Side-chain replacements in a nanobody against a DUF1801 domain-containing protein

The target was a DUF1801 domain-containing protein from Bacilli, possibly just one domain of it: MENEEVIAFIDNLGADWQVQLAKQLREMVHRTIPSVEERIQYKKPHFLKNGHYAAVISPSKDAIAFMIMNASGD

The starting nanobody (VHH) was: QVQLVESGGGLVQPGGSLRLSCVDSRSITDNFLANWYRQAPGKERELVAALFRGSLEFYADSVKGRFTISRDNAKNTVYLQMRDLKPEDTAVYYCNLIDVTTGRMSPWGQGTQVTVSS

Structure prediction before any mutation:
Amino acid sequence: MENEEVIAFIDNLGADWQVQLAKQLREMVHRTIPSVEERIQYKKPHFLKNGHYAAVISPSKDAIAFMIMNASGD
Amino acid sequence: QVQLVESGGGLVQPGGSLRLSCVDSRSITDNFLANWYRQAPGKERELVAALFRGSLEFYADSVKGRFTISRDNAKNTVYLQMRDLKPEDTAVYYCNLIDVTTGRMSPWGQGTQVTVSS
Repeated sequence: MENEEVIAFIDNLGADWQVQLAKQLREMVHRTIPSVEERIQYKKPHFLKNGHYAAVISPSKDAIAFMIMNASGD
Repeated sequence: QVQLVESGGGLVQPGGSLRLSCVDSRSITDNFLANWYRQAPGKERELVAALFRGSLEFYADSVKGRFTISRDNAKNTVYLQMRDLKPEDTAVYYCNLIDVTTGRMSPWGQGTQVTVSS
């Protein structure tokens, strides 16, 4: 589900490439994990399925890290 | 940690083509988010392209339609095919791999220089 706080966080990343990659990663998570919920936690976007963490986008100056919990088969 | 090795750069005229390679001693699997970045003198490093499985293929607007990212897991190699090169593409190019099962990013390699001039 869309979350204005997550959208605003991504839109305020410092470089255009960060904004664009983070948006693409967020779209991919929603495409891959139906009915995923999103929120800002620990100053970065977290994605939850049925209350369990499923993915995290971790932006930094040099790169955007990305983690998928239970990545098998996805 | 393992060091990535970029290669394939060189001097080309505008309109030319180059194919960059990035080799990692680790087994590159579908669990890696592959990226190409570039850094021109006096500028910050910027993302050029990213690839994750069949789910994400991203290009910066400045290179869209001209560059193609790909990978060959059997050879532990990520590629960047560059066509219709412009002077603005002049930079050191770096690849970067992120293991999505851990969120860990590879250390940066030395990069490979691409120079586009007449």

The site combined a helical face, including target W17, Q20, L21, Q24, L25 and M28, with a mostly hydrophobic strand running from target A63 to I68. Numbering is sequential along each chain, with no antibody scheme, and residues not labelled as the target's are the binder's. Nothing was tested at the bench, so all structures and binding outcomes here are computed predictions.

At the start, framework Y37 and L47 lay against target W17. In CDR2, F52 bridged target M28 and I68, L56 and F58 covered the helical face, and S55 met target M28 while making a backbone hydrogen bond to target R31. In CDR3, I98, V100 and M105 lined the strand. Each trial was built on the incumbent, meaning the best design so far.

Trial 1 was N31D/L33I, and the call was that predicted binding fell sharply. In CDR1, N31 had grazed target A71, and L33 had grazed target L25, I64 and F66. The variant could not be placed reliably on the target, and such light contacts did not explain why.

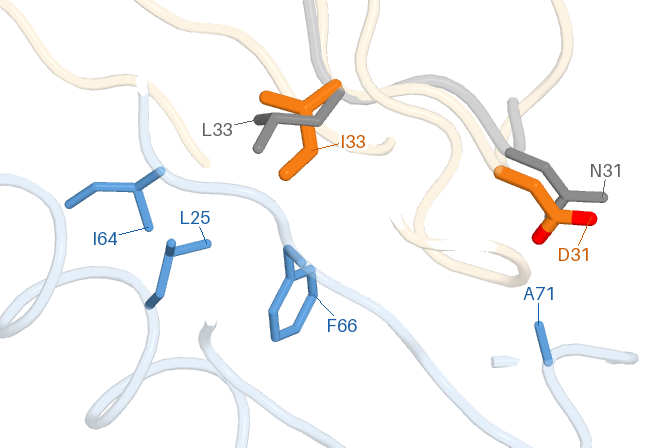
L33I/N31D overlaid on the earlier pose near target L25, I64, F66 and A71, with old side chains gray, new ones orange and target residues blue. In every panel, a dashed line is a polar contact in that particular model; the discussion ignores those that don't recur across predictions.

For the R53G/I98Y variant in trial 2, the interface was predicted to bind far worse, with no dependable pose. I98 had rested on target A65, while R53 only skimmed target A71 and D74. Tyrosine may have been too bulky beside the strand, or glycine may have loosened CDR2.

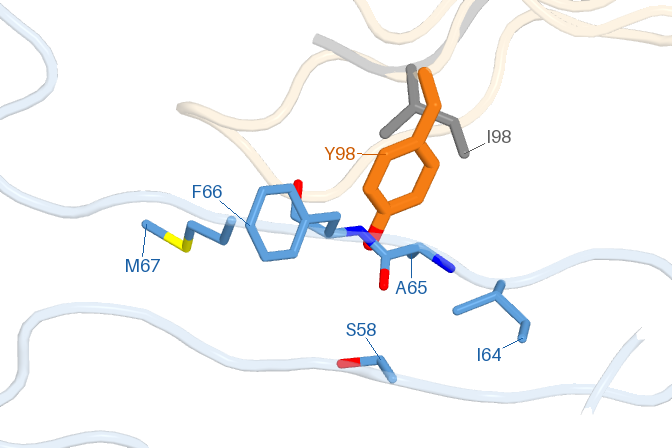
I98Y overlaid on the earlier pose near target I64, A65, F66 and M67.

With A50F/R53N/V100W in place for trial 3, modelled engagement was far poorer than the incumbent's. V100 had packed against target F66 and I68, with a backbone-to-backbone hydrogen bond to the latter, and A50 had just reached target L21. No convincing complex emerged, possibly because large rings crowded spaces that had held small side chains.

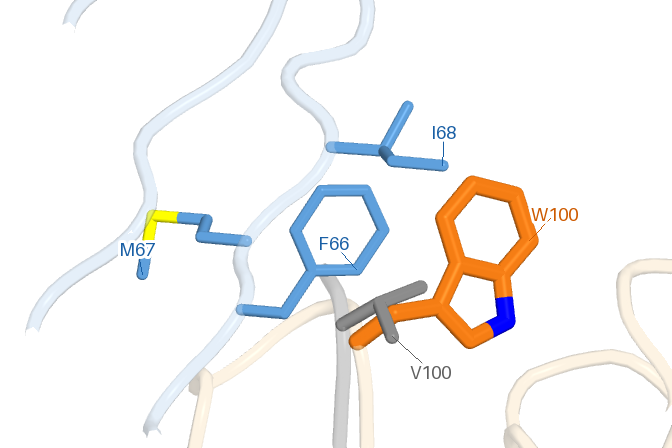
V100W with target F66, M67 and I68.

In trial 4, F52W/F58L, the prediction was a steep drop in binding. Both CDR2 rings had been in use, F52 on target M28 and I68 and F58 on target Q20 and Q24. The variant's placement was uncertain. Losing a flat ring against the glutamines could have mattered, but the two replacements were not separated.

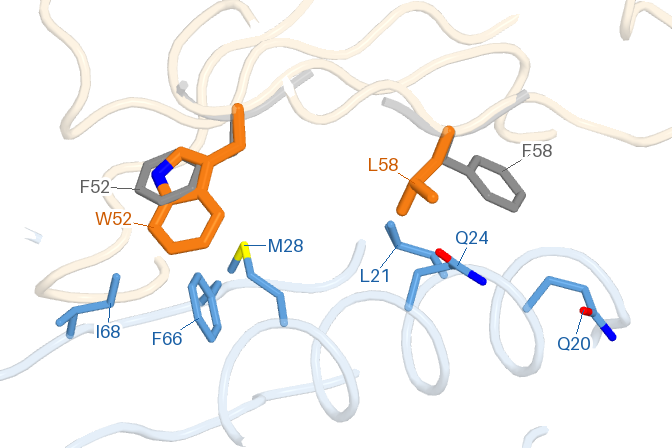
F58L/F52W overlaid on the earlier pose near target Q20, Q24, M28 and I68.

The A34M/E57A/R104G variant of trial 5 was expected to bind far worse and had no trustworthy pose. None of the original residues had steadily touched the target, so the contacts offered no explanation. An effect on the nanobody's own core or loop shape was conceivable.

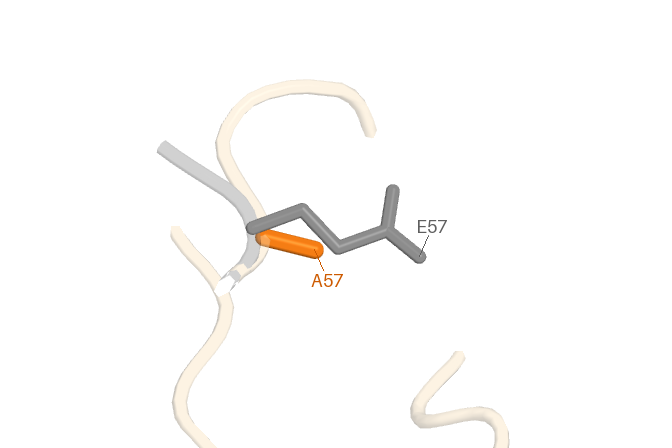
E57A overlaid on the earlier pose, with no target residue near enough to draw.

With A50V/S55E/G103L in trial 6, the target was engaged far less well in the model, and no clear pose formed. S55 had contacted target M28 and R31, and G103 had lain lightly along target A65, F66 and M67. Leucine may not have fitted where glycine approached the strand, though either other replacement could have contributed. The starting design remained the incumbent.

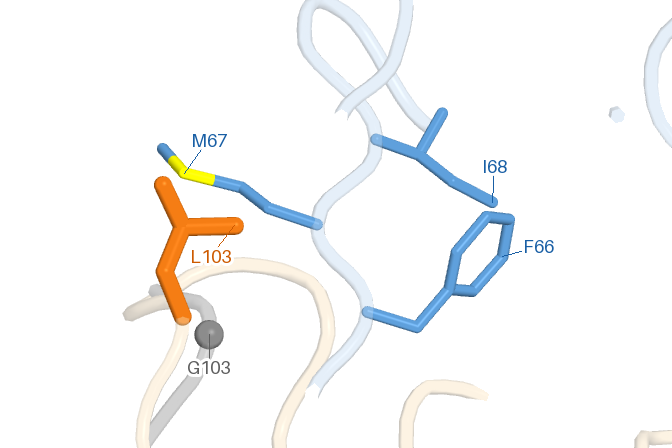
G103L overlaid on the earlier pose near target F66, M67 and I68.

Trial 7 was N31D/E57L, and predicted binding went up. E57 had made no steady contact, whereas L57 packed against target M28, a natural match between nonpolar side chains. D31 lost the faint touch on target A71. The pose also shifted: R45 gained target W17, L47 gained target Q20 and I98 gained target F66, while Y37 left target A63 and S55 gave up both its contacts. The leucine looked the likelier cause, although it was not tested alone. Both replacements were carried forward.

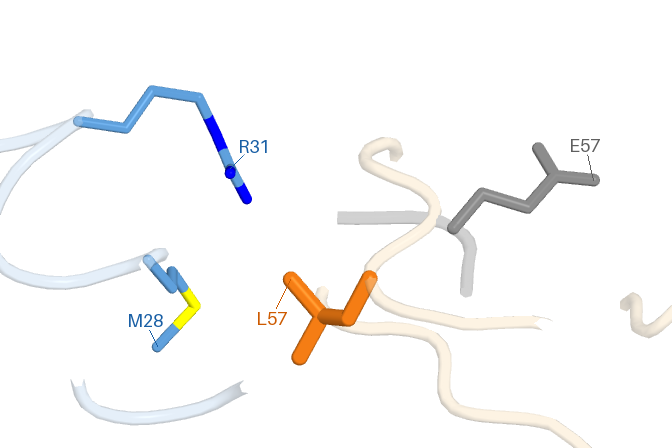
E57L with target M28 and R31, the old binder overlaid on the new pose.

For L57T/V100T in trial 8, the interface was computed to bind worse. T100, similar in shape to valine, kept the packing on target F66 and I68 and the backbone hydrogen bond. The shorter, more polar T57 lost target M28, and F58 came off target Q20. New contacts from L33 and L47 to those same target residues apparently did not compensate.

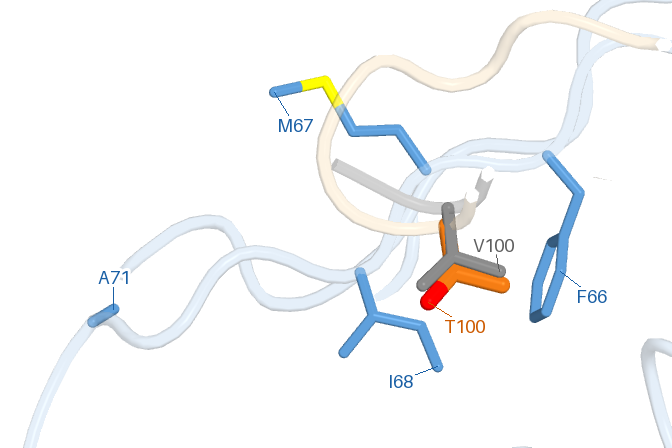
V100T with target F66, M67, I68 and A71.

With G54S/L57T in trial 9, predicted engagement was weaker than the incumbent's. Position 54 had no steady contact either way. Again T57 failed to hold target M28 and F58 left target Q20, despite gains at L33 and L47. Similar losses with two different companion replacements pointed toward L57T as the cause.

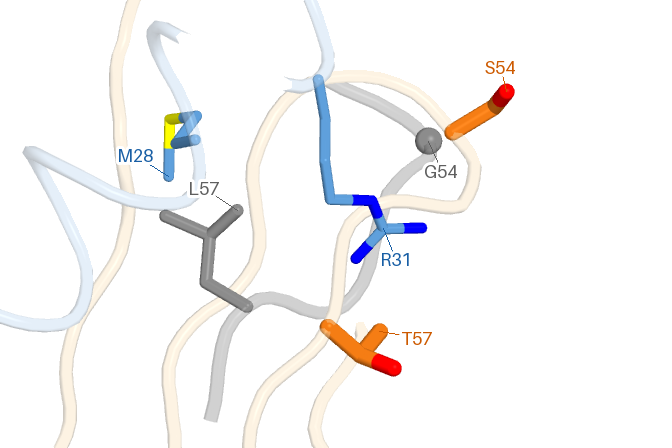
L57T/G54S with target M28 and R31.

The call for F32S/R53G in trial 10 was lower predicted binding. Neither position steadily touched the target before or after, yet L57 moved from target M28 to target L21 and L25, R45 lost target W17, L47 lost target Q20, and I98 picked up target A65. Removing two large side chains may have altered the loops and so disturbed the interface indirectly.

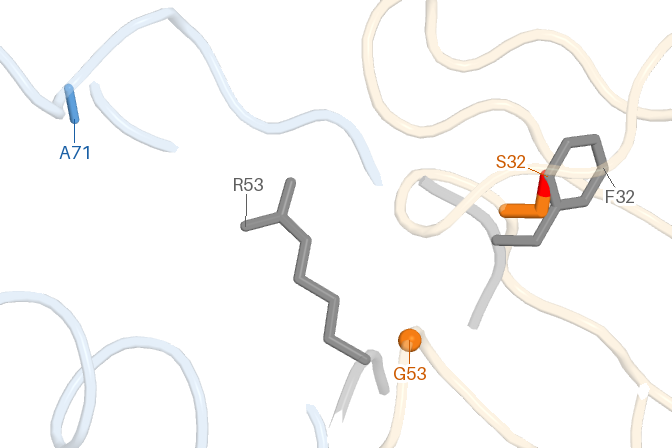
R53G/F32S with target A71.

The V100A/G103H variant in trial 11 was predicted to bind far worse, with no reliable placement. In the incumbent, V100 and G103 made backbone-to-backbone hydrogen bonds with target I68 and F66, respectively. Such pairing needs the chains to lie close together. Histidine may have obstructed that approach, while alanine offered less nonpolar surface than valine.

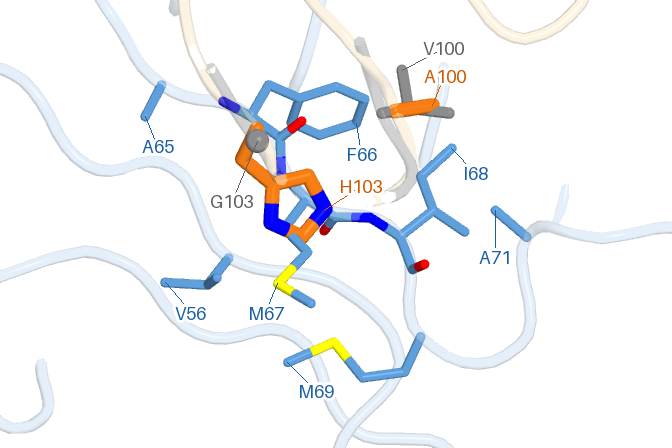
G103H/V100A overlaid on the earlier pose near target A65, F66, M67 and I68.

With L57T/M105Q in trial 12, modelled engagement fell far below the incumbent's. M105 had nestled against target W17, A63 and I64, but Q105 only brushed target A63, and T57 lost target M28. The pose moved, breaking the G103 hydrogen bond and the contacts of R45 with target W17 and L47 with target Q20. The drop exceeded those in the earlier L57T trials, suggesting that a polar amide suited this hydrophobic patch poorly.

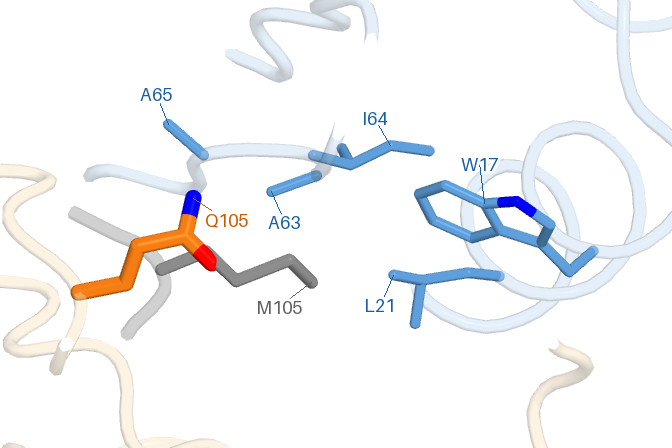
M105Q with target W17, L21, A63, I64 and A65.

Trial 13, F58N/V100W/T102I, sent predicted binding sharply down and left the pose unresolved. It removed the ring lying on target Q20 and Q24, enlarged the valine on target F66 and I68, and changed a residue that had grazed target M67. Both trials containing V100W fared badly, consistent with limited room at the strand, though neither isolated it.

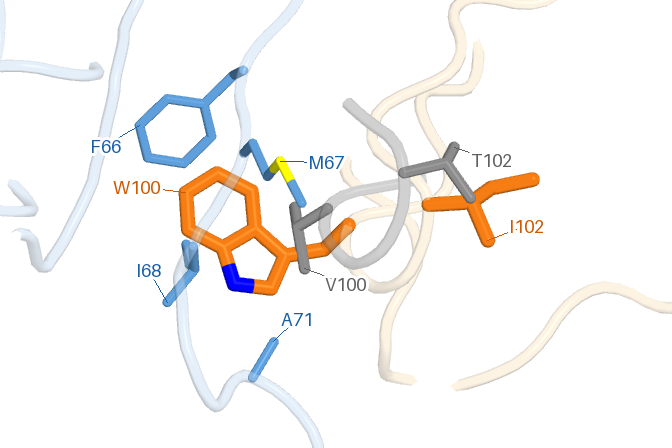
V100W/T102I overlaid on the earlier pose near target F66, M67, I68 and A71.

For L33I/A50V in trial 14, the interface was predicted to bind better. L33 had only skimmed target L25 and F66, whereas I33 packed against that phenylalanine. V50 lightly reached target L21, where alanine had made no steady contact in the incumbent. These modest changes in nonpolar shape plausibly tightened the fit, and both were kept. Each had appeared in a losing variant, in trials 1 and 6, so the companion replacements or the shifted pose probably mattered.

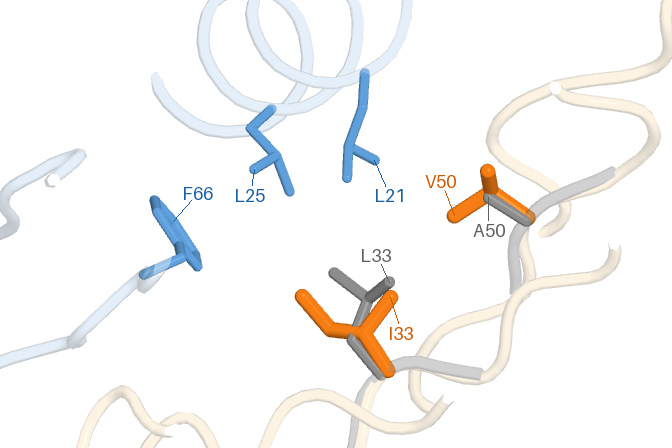
L33I/A50V with target L21, L25 and F66.

With L57T/M105Q applied to the new incumbent in trial 15, the target was expected to be engaged far more weakly. L57 had been on target M28, and M105 on target W17 and A63. This time no credible pose remained, reinforcing the inference that making both contacts polar was costly.

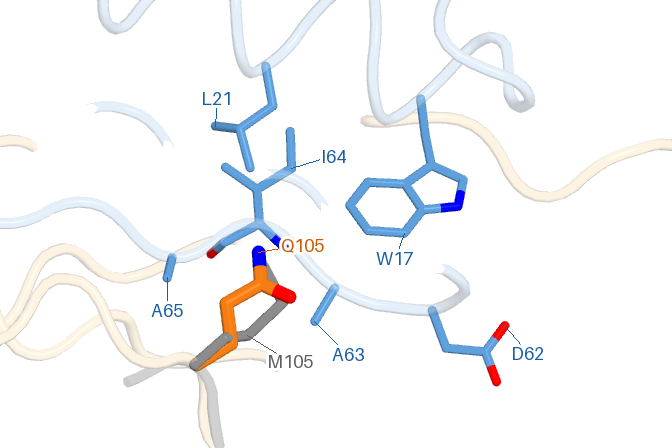
M105Q overlaid on the earlier pose near target W17, D62, A63 and I64.

For I98F/D99F in trial 16, the call was a large fall in computed binding. I98 had packed against target F66, which D99 touched only lightly, and the variant could not be positioned with confidence. As with tyrosine in trial 2, a ring at position 98 may have crowded the strand, although a second replacement again clouded the reading.

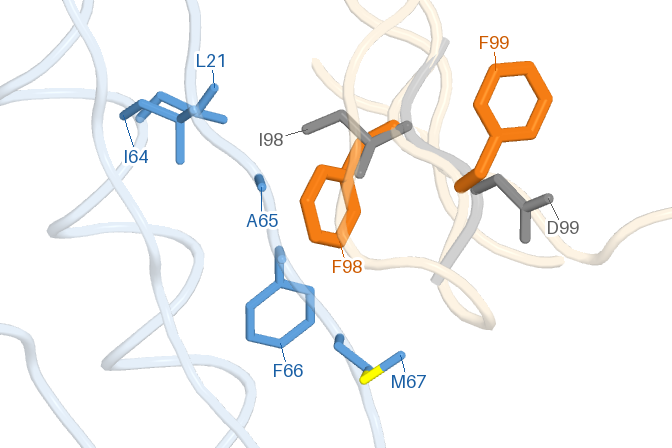
I98F/D99F overlaid on the earlier pose near target I64, A65, F66 and M67.

The F32Q/F52W/L56I variant in trial 17 was predicted to bind better and became the incumbent. F52 had contacted target M28 and I68, while W52 packed on target M28 alone. Positions 32 and 56 had no steady contact immediately before or after. A broader ring might suit methionine, but the contacts did not clearly explain the gain. F52W had also been in losing trial 4, alongside F58L and before the pose shift, so any benefit may depend on context.

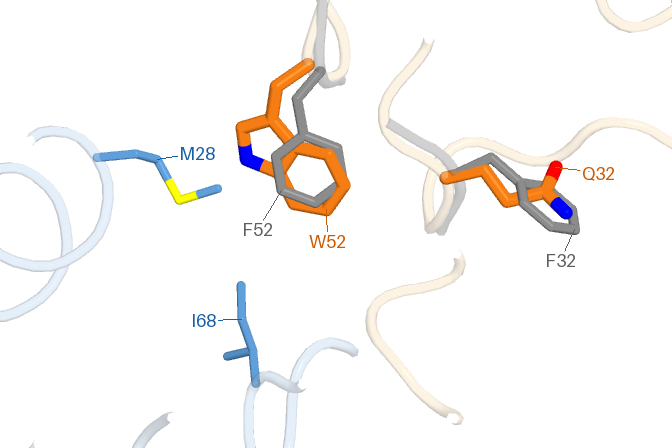
F52W/F32Q with target M28 and I68.

The best design overall carried N31D/F32Q/L33I/A50V/F52W/L56I/E57L, had a confidently modelled interface and was predicted to bind far better than the start: QVQLVESGGGLVQPGGSLRLSCVDSRSITDDQIANWYRQAPGKERELVAVLWRGSILFYADSVKGRFTISRDNAKNTVYLQMRDLKPEDTAVYYCNLIDVTTGRMSPWGQGTQVTVSS

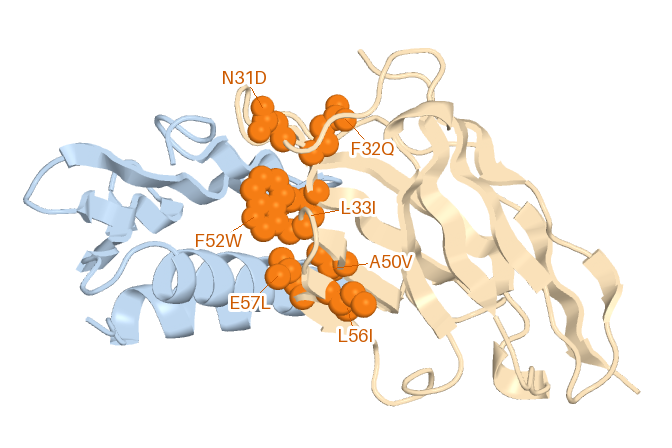
The whole final complex, with the target pale blue, the binder pale orange and side chains that differ from the start as orange spheres.

On this target's helical face, the predictions favored nonpolar cover for target M28, supplied by L57 and W52, with the ring of F58 retained over target Q20 and Q24. Target W17 was surrounded by framework Y37, R45, L47 and W108, the last also hydrogen bonding to the backbone of target D62. Those framework residues were never varied, nor was E44, which sat near the like charge of target D16.

Along the strand, the predictions favored compact, branched side chains and close backbone pairing: I33 and I98 on target F66, V100 on target F66 and I68, and hydrogen bonds from the backbones of V100 and G103. Flexible, nonpolar M105 linked that strand to target W17. Since every trial combined replacements, the things to avoid are inferences: polar residues at 57 and 105, loss of the ring at 58, aromatic bulk at 98 or 100, large side chains at 103, and glycine at 53.